Side-chain changes in a nanobody designed against a MazG-type protein

The target was a Eubacteriales protein containing a putative catalytic core domain of the NTP pyrophosphohydrolase MazG: MDIKAYEDFLQIVDSIAGSEMSFRYEVERERGYQIVKSAINEAKELGGFGERRIALENLLDILSEVGLFLSIEQINIADRAFGIPKNMNEEILIDYYKKNLVKN

The starting binder was a nanobody of 123 residues: QVQLQESGGGLVQAGGSLRLSCTASGRTFGTKTVGWFRQAPGKDREFVAAISLKLDLTDNAGSVKGRFTISRDNAKNTVYLQMNSLKPEDTAVYYCAAGGSGLTREEEEFDYWGQGTQVTVSS

Backbone model:
Amino acid sequence: MDIKAYEDFLQIVDSIAGSEMSFRYEVERERGYQIVKSAINEAKELGGFGERRIALENLLDILSEVGLFLSIEQINIADRAFGIPKNMNEEILIDYYKKNLVKN
Amino acid sequence: QVQLQESGGGLVQAGGSLRLSCTASGRTFGTKTVGWFRQAPGKDREFVAAISLKLDLTDNAGSVKGRFTISRDNAKNTVYLQMNSLKPEDTAVYYCAAGGSGLTREEEEFDYWGQGTQVTVSS
Repeated sequence: MDIKAYEDFLQIVDSIAGSEMSFRYEVERERGYQIVKSAINEAKELGGFGERRIALENLLDILSEVGLFLSIEQINIADRAFGIPKNMNEEILIDYYKKNLVKN
Repeated sequence: QVQLQESGGGLVQAGGSLRLSCTASGRTFGTKTVGWFRQAPGKDREFVAAISLKLDLTDNAGSVKGRFTISRDNAKNTVYLQMNSLKPEDTAVYYCAAGGSGLTREEEEFDYWGQGTQVTVSS
């Protein structure tokens, strides 16, 4: 895992203002915002125990479920954080996100 | 590996209500979303509503918004579709589906499908 890319990704998502978040479907913006903020805090906590790979996987899992759009540049940072080779679950998550939840 | 069973369909007068149930048996391994779709005679199957199982987020098609409510009961492994203010154009076979990586309207993201239950709304 690329630890700097991991930390960069968490900070990028954490810094998105609620008014700037865009969701795929008719999800209440306030609820979606709260879910994203909770997911970031959980990832920071788990990563603080040294489980950064699991923290990133759980974070992306929740972000994809709530349908948060990211830029291609932002998801590429998460992709880089997993490193090479990725396991099958990591590859499926990144591929799903790039196909379905990228917005420029 | 997963079996879905719909129930609660039937004949109802326009303006009436029905509640459909979708009960899952077996393992819903990796499944994050349950949805309802419907197919009227001679038409393509269309999205009705979906619920995320972990987050309890819901999404409804515009044609049923305000009239239909999707919900779930975790203790019974059951998802419900409450249908109020029913119209003749709601007549269709209603299908429960499970799958997806997140909240979605896309049929292709649902791996498991029930057999369907008939809803008929008469004037």

The site on the target comprised Arg24, Tyr25, Val27 and Glu28 in loops, and Arg31, Ile35, Asp61, Ile62, Ser64, Glu65, Val66, Tyr96 and Asn100 in helices. Residues are numbered sequentially along each chain, without an antibody scheme. All structures and outcomes here were predicted by a model rather than measured, and real binding may differ. Each variant was made from the best design so far, the incumbent, and compared with it.

1. The first variant had glutamine in place of Glu109 in the binder's CDR3 loop. The glutamate had no assignable contacts, since the model could not place the starting design reliably. The change was predicted to be deleterious and was dropped. The variant's placement was also uncertain, so no contact explained the result.

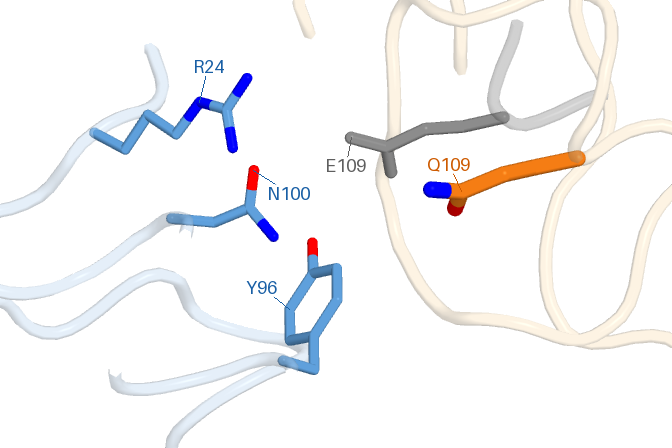
Glutamine (orange) in place of binder Glu109 (gray), with target Arg24, Tyr96 and Asn100 in blue. These views use one predicted model apiece and draw its polar contacts as dashes; some don't hold up in repeat predictions, and the text doesn't count them.

2. Arginine in place of Ser52 in CDR2 was combined with tyrosine in place of Glu106 in CDR3. Neither original residue had a known partner. This variant was a poorer predicted binder, and the starting design remained the incumbent. No dependable complex emerged, and the effects of the two larger side chains could not be separated.

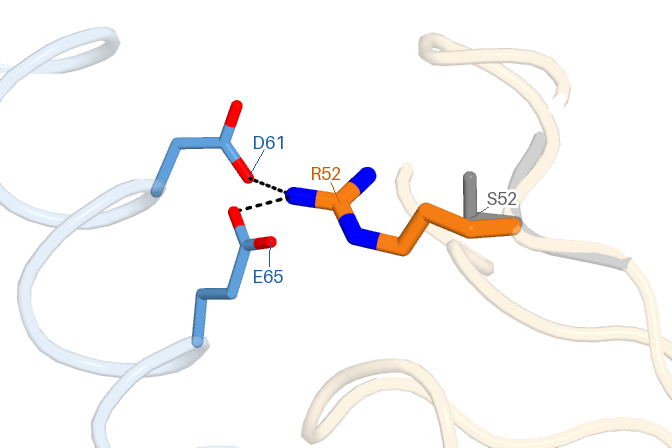
Arginine in place of binder Ser52, with target Asp61 and Glu65.

3. Threonine was put in place of Ser52, whose contacts were still undefined. By the model, the variant was more likely to bind, and it became the incumbent. The nanobody now had a definite position, with Thr52 hydrogen-bonded to target Glu65 and packed against it. Threonine keeps serine's hydroxyl and adds a methyl group, which may have both oriented the hydroxyl and supplied packing surface.

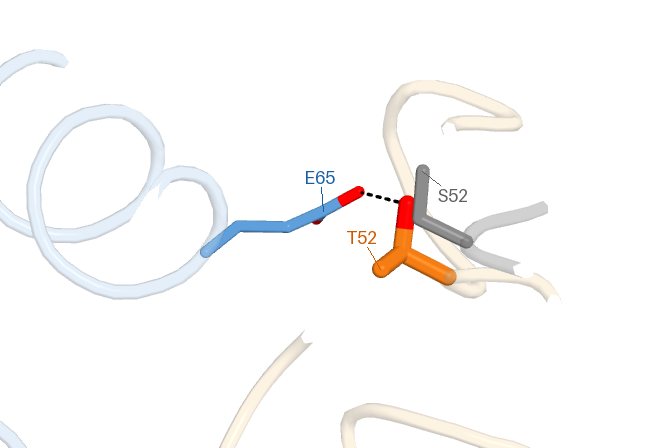
Threonine in place of binder Ser52, with target Glu65.

4. Tyrosines were introduced in place of Lys54 and Leu57, both in CDR2. Lys54 had lain against target Asp61 and Ile62, forming a salt bridge with Asp61 and a backbone hydrogen bond to Glu65; Leu57 had touched target Arg31 and Val66. The pair was predicted to be strongly deleterious and was discarded. The model no longer settled on a complex, possibly because of the lost charge, the added bulk or both.

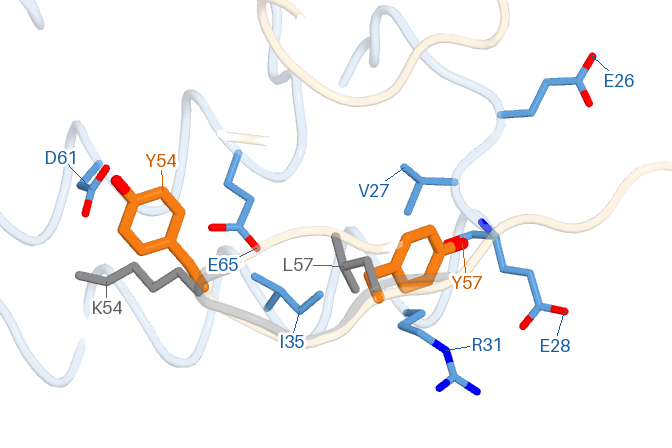
Tyrosines in place of binder Lys54 and Leu57, with target residues including Arg31, Asp61 and Glu65.

5. This variant carried methionine in place of Leu55 in CDR2 and phenylalanine in place of Leu103 in CDR3. Leu55 had contacted target Ile35 and Glu65, with a backbone hydrogen bond to the latter, while Leu103 had rested on target Tyr25. The result was a much poorer predicted binder, and neither change was kept. Its position was unresolved. Both replacements were hydrophobic, which suggested a problem of shape at one position or both.

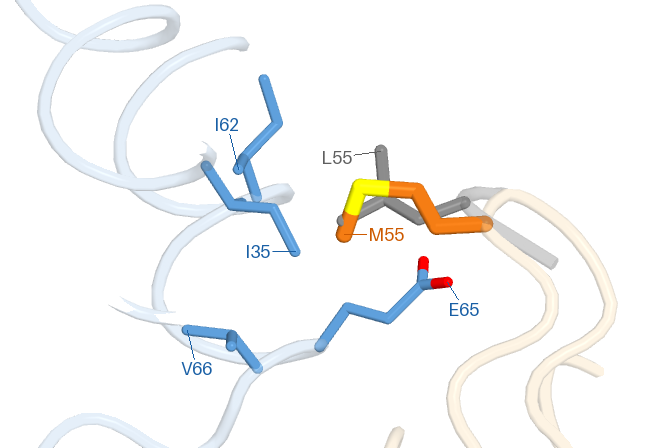
Methionine in place of binder Leu55, with target Ile35, Ile62, Glu65 and Val66.

6. Glutamate was tried in place of Leu57, which had packed against target Arg31 and Val66. The model judged binding far less likely, so leucine stayed. No reliable arrangement was found. Although a neighbouring arginine might seem to invite a carboxylate, the leucine had probably used the nonpolar stem of that side chain together with the valine, a poor setting for a charge.

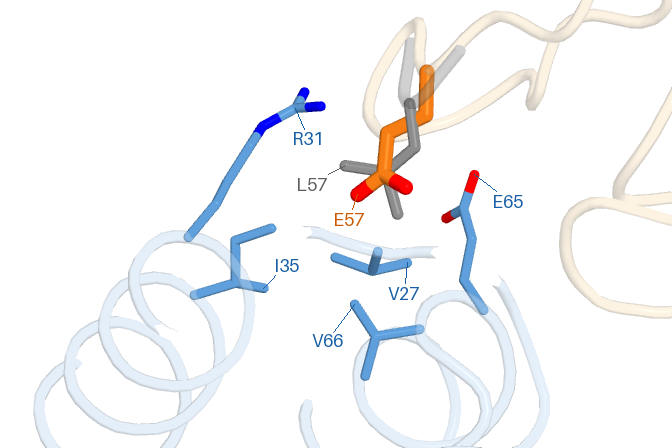
Glutamate in place of binder Leu57, with target Val27, Arg31, Ile35, Glu65 and Val66.

7. Proline in place of Leu55 came with isoleucine in place of Leu57. Between them, the leucines had covered target Arg31, Ile35, Glu65 and Val66. These changes were predicted to be highly deleterious, and the incumbent stood. The variant could not be placed with confidence. Proline removes a backbone NH and restricts the loop, while isoleucine branches close to the backbone; either could have disturbed CDR2.

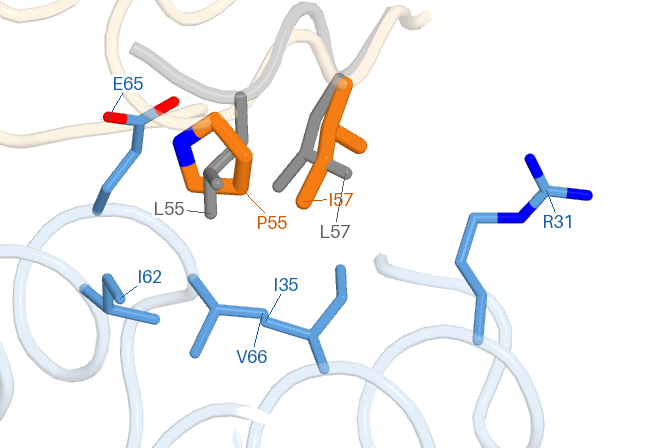
Proline and isoleucine in place of binder Leu55 and Leu57, with target Arg31, Ile35, Ile62, Glu65 and Val66.

8. Isoleucine in place of Leu55 was paired with valine in place of Ser101 in CDR3. Leu55 had touched target Ile35 and Glu65, and Ser101 had made backbone hydrogen bonds to target Tyr25 and Tyr96. The variant was a better predicted binder, and both changes were carried forward. Ile55 packed against target Ile35 and Ile62 and retained the backbone bond to Glu65, while Val101 lay against both tyrosines. Binder Leu53 and Leu103 gained backbone bonds to Glu65. Improved nonpolar fit was a plausible reason, though neither change was tested alone.

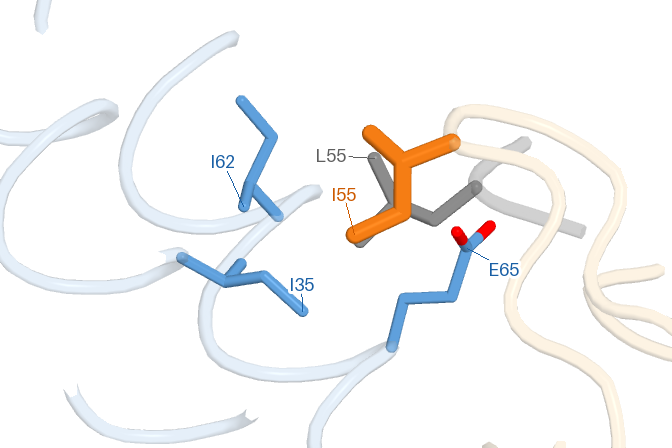
Isoleucine in place of binder Leu55, with target Ile35, Ile62 and Glu65.

9. Histidine was put in place of Leu57, and alanine in place of Gly102 in CDR3. Leu57 had contacted target Arg31, Ile35 and Val66; Gly102 had only grazed target Tyr25, Ser64, Glu65 and Tyr96. By the model, this variant was less likely to bind, and it was set aside. His57 hydrogen-bonded to Arg31 but lacked the leucine's packing. Ala102 met Tyr25 and Glu65, while binder Leu103 lost its backbone bond to Glu65. The new contacts apparently did not repay the losses.

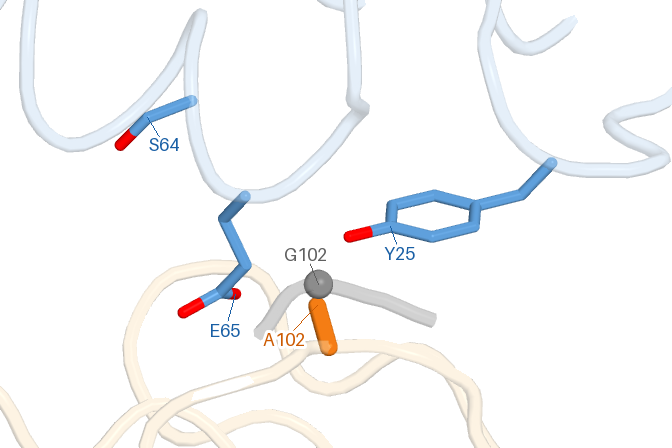
Alanine in place of binder Gly102, with target Tyr25, Ser64 and Glu65.

10. Arginine was tested in place of Lys54, which had formed a salt bridge with target Asp61 and packed against Asp61 and Ile62. The change was predicted to be deleterious, and the incumbent was retained. Arginine preserved the bridge and the Ile62 contact, but not the packing on Asp61. Nearby, binder Leu53 lost its bond to target Glu65, and Ile55 exchanged target Ile62 for Arg31 and Val66. The larger cation may have unsettled its neighbours.

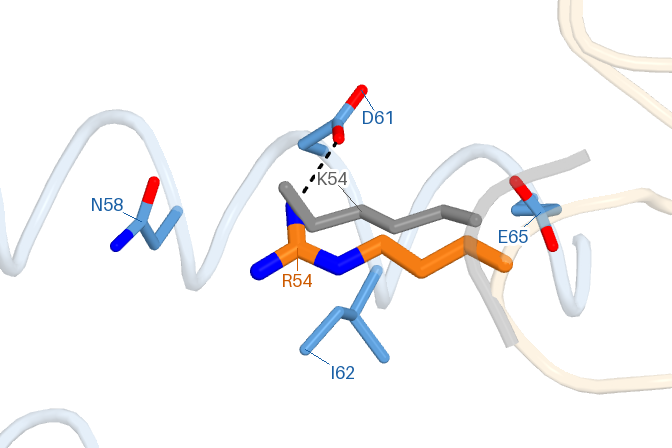
Arginine in place of binder Lys54, with target Asn58, Asp61, Ile62 and Glu65.

11. Isoleucine in place of Leu57 accompanied proline in place of Thr104 in CDR3. The leucine had sat against target Arg31, Ile35 and Val66, and the threonine against target Tyr25. A poorer predicted binder resulted, and it was not kept. Both new residues made only glancing contact, and binder Lys32 lost its contacts with target Ser64 and Tyr96. Looser packing in either loop could have been responsible.

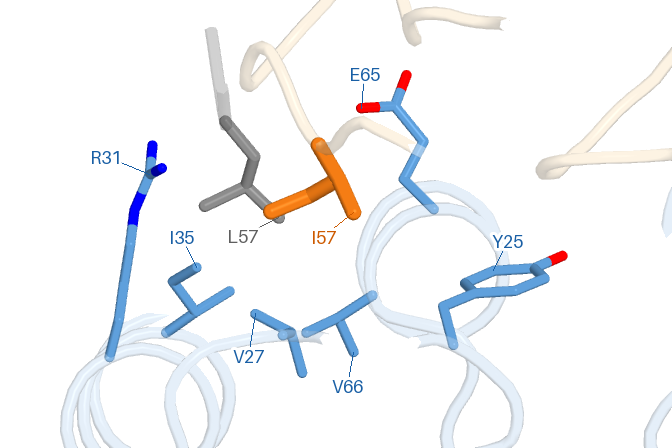
Isoleucine in place of binder Leu57, with target residues including Arg31, Ile35 and Val66.

12. This variant had arginine in place of Lys54 and phenylalanine in place of Ile55. Lys54 had engaged target Asp61 and Ile62, Ile55 had touched target Ile35 and Ile62, and both had backbone bonds to Glu65. The model found it far more likely to bind, and it became the incumbent. The nanobody shifted, with Arg54 still bridging to Asp61. Phe55 packed against Ile35, Ile62 and Glu65 and made backbone bonds to target Arg31 and Glu65. Binder Leu57 and Thr58 reached target Glu28, and Asp59 reached Val27, while binder Lys32 let go of Asp61, Ser64 and Tyr96. Since arginine alone had been unfavorable, the gain pointed to phenylalanine, whose ring probably filled the hydrophobic patch more fully.

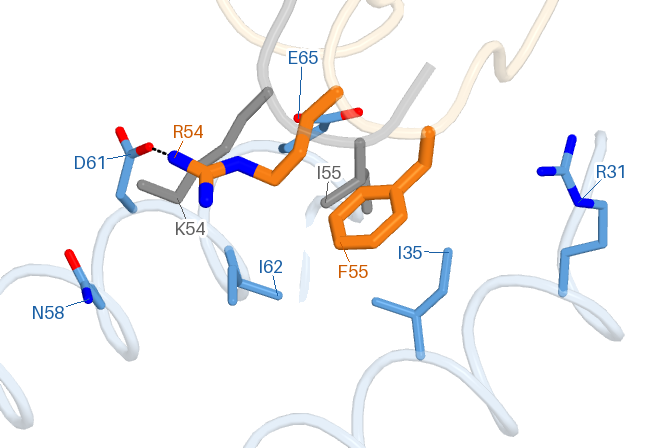
Arginine and phenylalanine in place of binder Lys54 and Ile55, with target residues including Arg31, Ile35, Asp61 and Ile62.

13. Aspartate was put in place of Leu103, which had packed against target Tyr25 and Glu28 and made a backbone hydrogen bond to Tyr25. The change was predicted to be strongly deleterious and was rejected. In a shifted complex, Asp103 kept only the packing on Tyr25, and binder Glu109 lost its salt bridge with target Arg24. The short acid probably covered the tyrosine poorly and may have been repelled by Glu28.

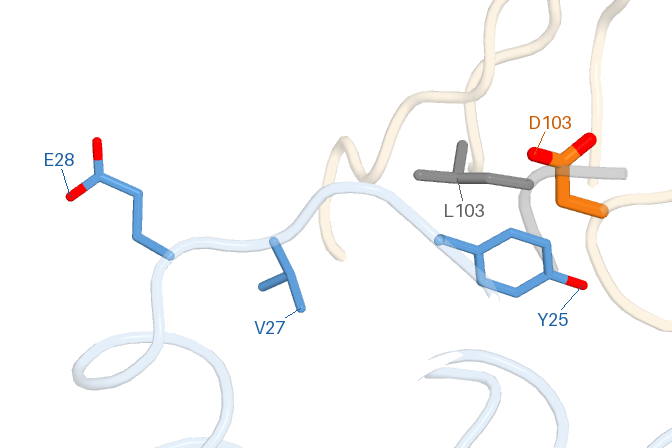
Aspartate in place of binder Leu103, with target Tyr25, Val27 and Glu28.

14. Proline in place of Gly102 was combined with tyrosine in place of Glu109. Gly102 had brushed target Tyr25, Ser64 and Glu65; Glu109 had formed a salt bridge with target Arg24 and a hydrogen bond to Tyr96. The variant was a far poorer predicted binder, leaving the incumbent unchanged. The nanobody moved, and Pro102 pressed against Ser64, Glu65 and Tyr96, but Tyr109 scarcely reached the target. The lost charge pair, a stiffer loop or both may have been the cause.

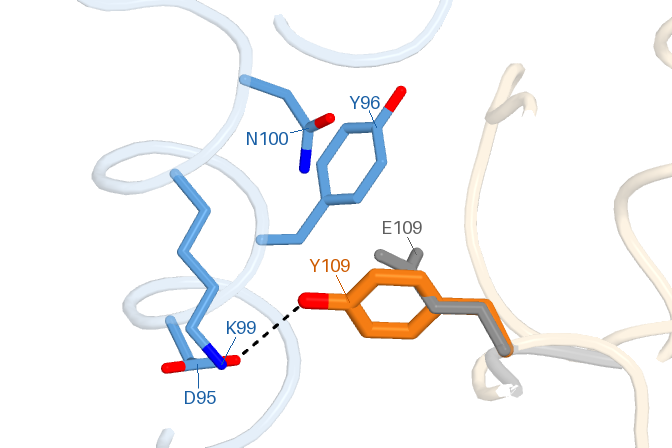
Tyrosine in place of binder Glu109, with target Asp95, Tyr96, Lys99 and Asn100.

15. Tyrosine in place of Phe55 came with alanine in place of Gly102. The phenylalanine had packed against target Ile35, Ile62 and Glu65, whereas the glycine had made little contact. Binding was much less likely by the model, and both changes were dropped. Tyr55 lacked the Ile62 contact and the backbone bond to Glu65, and Ala102 lay against Glu65. A hydroxyl may have suited the nonpolar patch poorly, or the added methyl may have crowded CDR3.

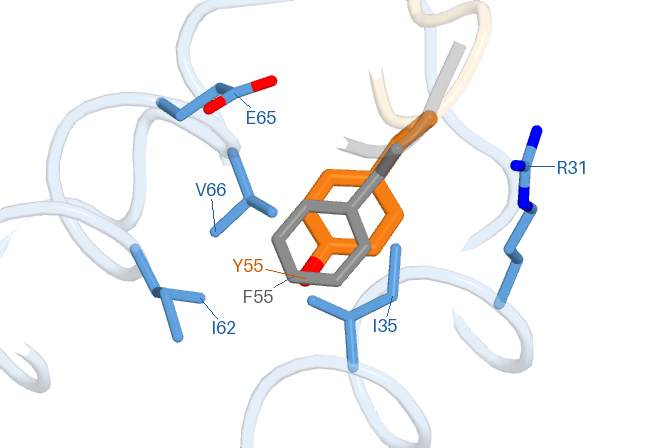
Tyrosine in place of binder Phe55, with target Arg31, Ile35, Ile62, Glu65 and Val66.

16. Isoleucine was tried in place of the binder's Thr31, a CDR1 residue with no consistent target contact. This change was predicted to be highly deleterious, so threonine remained. Ile31 had no regular partner either, yet the nanobody shifted and CDR2 lost contacts with target Val27 and Glu28. Contacts at the changed position did not explain the result.

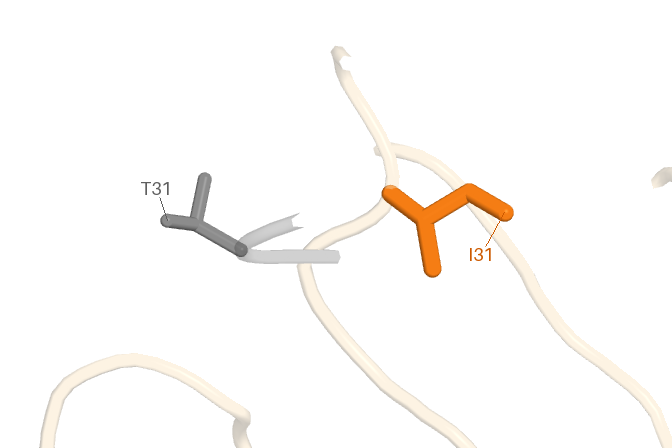
Isoleucine in place of binder Thr31, with no target residue near enough to be drawn.

17. Glycine was put in place of Leu103, whose side chain had rested on target Tyr25 and Glu28. The variant was a much poorer predicted binder and was discarded. Gly103 made backbone hydrogen bonds to target Tyr25 and Tyr96, but the packing was gone, the nanobody moved, and CDR2 lost contacts with target Val27, Glu28 and Ile35. Together with the aspartate result, this suggested that the leucine's nonpolar bulk helped hold the complex in position.

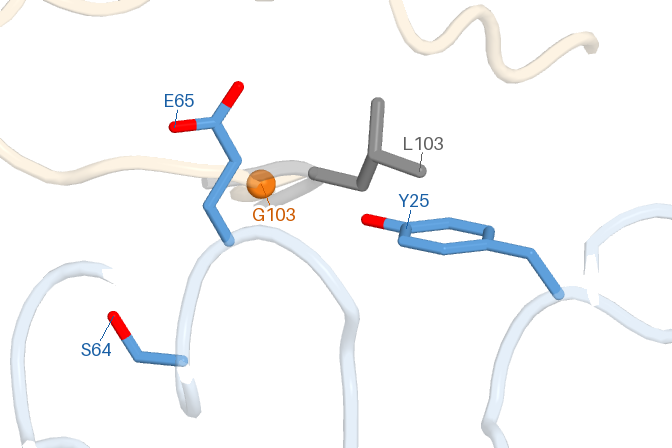
Glycine in place of binder Leu103, with target Tyr25, Ser64 and Glu65.

The best design overall was variant 12: QVQLQESGGGLVQAGGSLRLSCTASGRTFGTKTVGWFRQAPGKDREFVAAITLRFDLTDNAGSVKGRFTISRDNAKNTVYLQMNSLKPEDTAVYYCAAGGVGLTREEEEFDYWGQGTQVTVSS

It carried threonine in place of Ser52, arginine in place of Lys54, phenylalanine in place of Leu55 and valine in place of Ser101. It was a far better predicted binder than the starting design, and its interface was modelled with confidence.

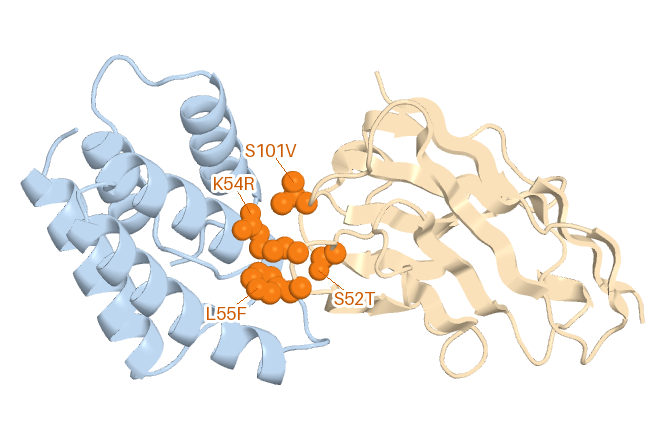
The final complex, with the target pale blue, the binder pale orange and side chains that differ from the start as orange spheres.

Against this target, the predictions favored an interface carried by CDR2 and CDR3. In CDR2, they favored threonine at binder position 52 to meet target Glu65, phenylalanine at 55 to cover Ile35 and Ile62, and leucine at 57 against Glu28, Arg31, Ile35 and Val66. Position 54 supplied a positive charge opposite target Asp61, although arginine was never shown to be preferable to lysine. In CDR3, the favored arrangement had valine at 101 against target Ser64 and Tyr96, glycine at 102, leucine at 103 on Tyr25 and Glu28, and glutamate at 109 paired with Arg24.

Single changes argued against an acid at binder position 57 or 103, glycine at 103, isoleucine at 31 and, in the starting design, glutamine at 109. Other replacements of Leu57, larger residues at 102, and methionine, proline or tyrosine at 55 were disfavored only in pairs, so the case against each was weaker. In general, the model favored well-fitted nonpolar side chains flanked by charge pairs, and new hydrogen bonds did not appear to make up for lost packing.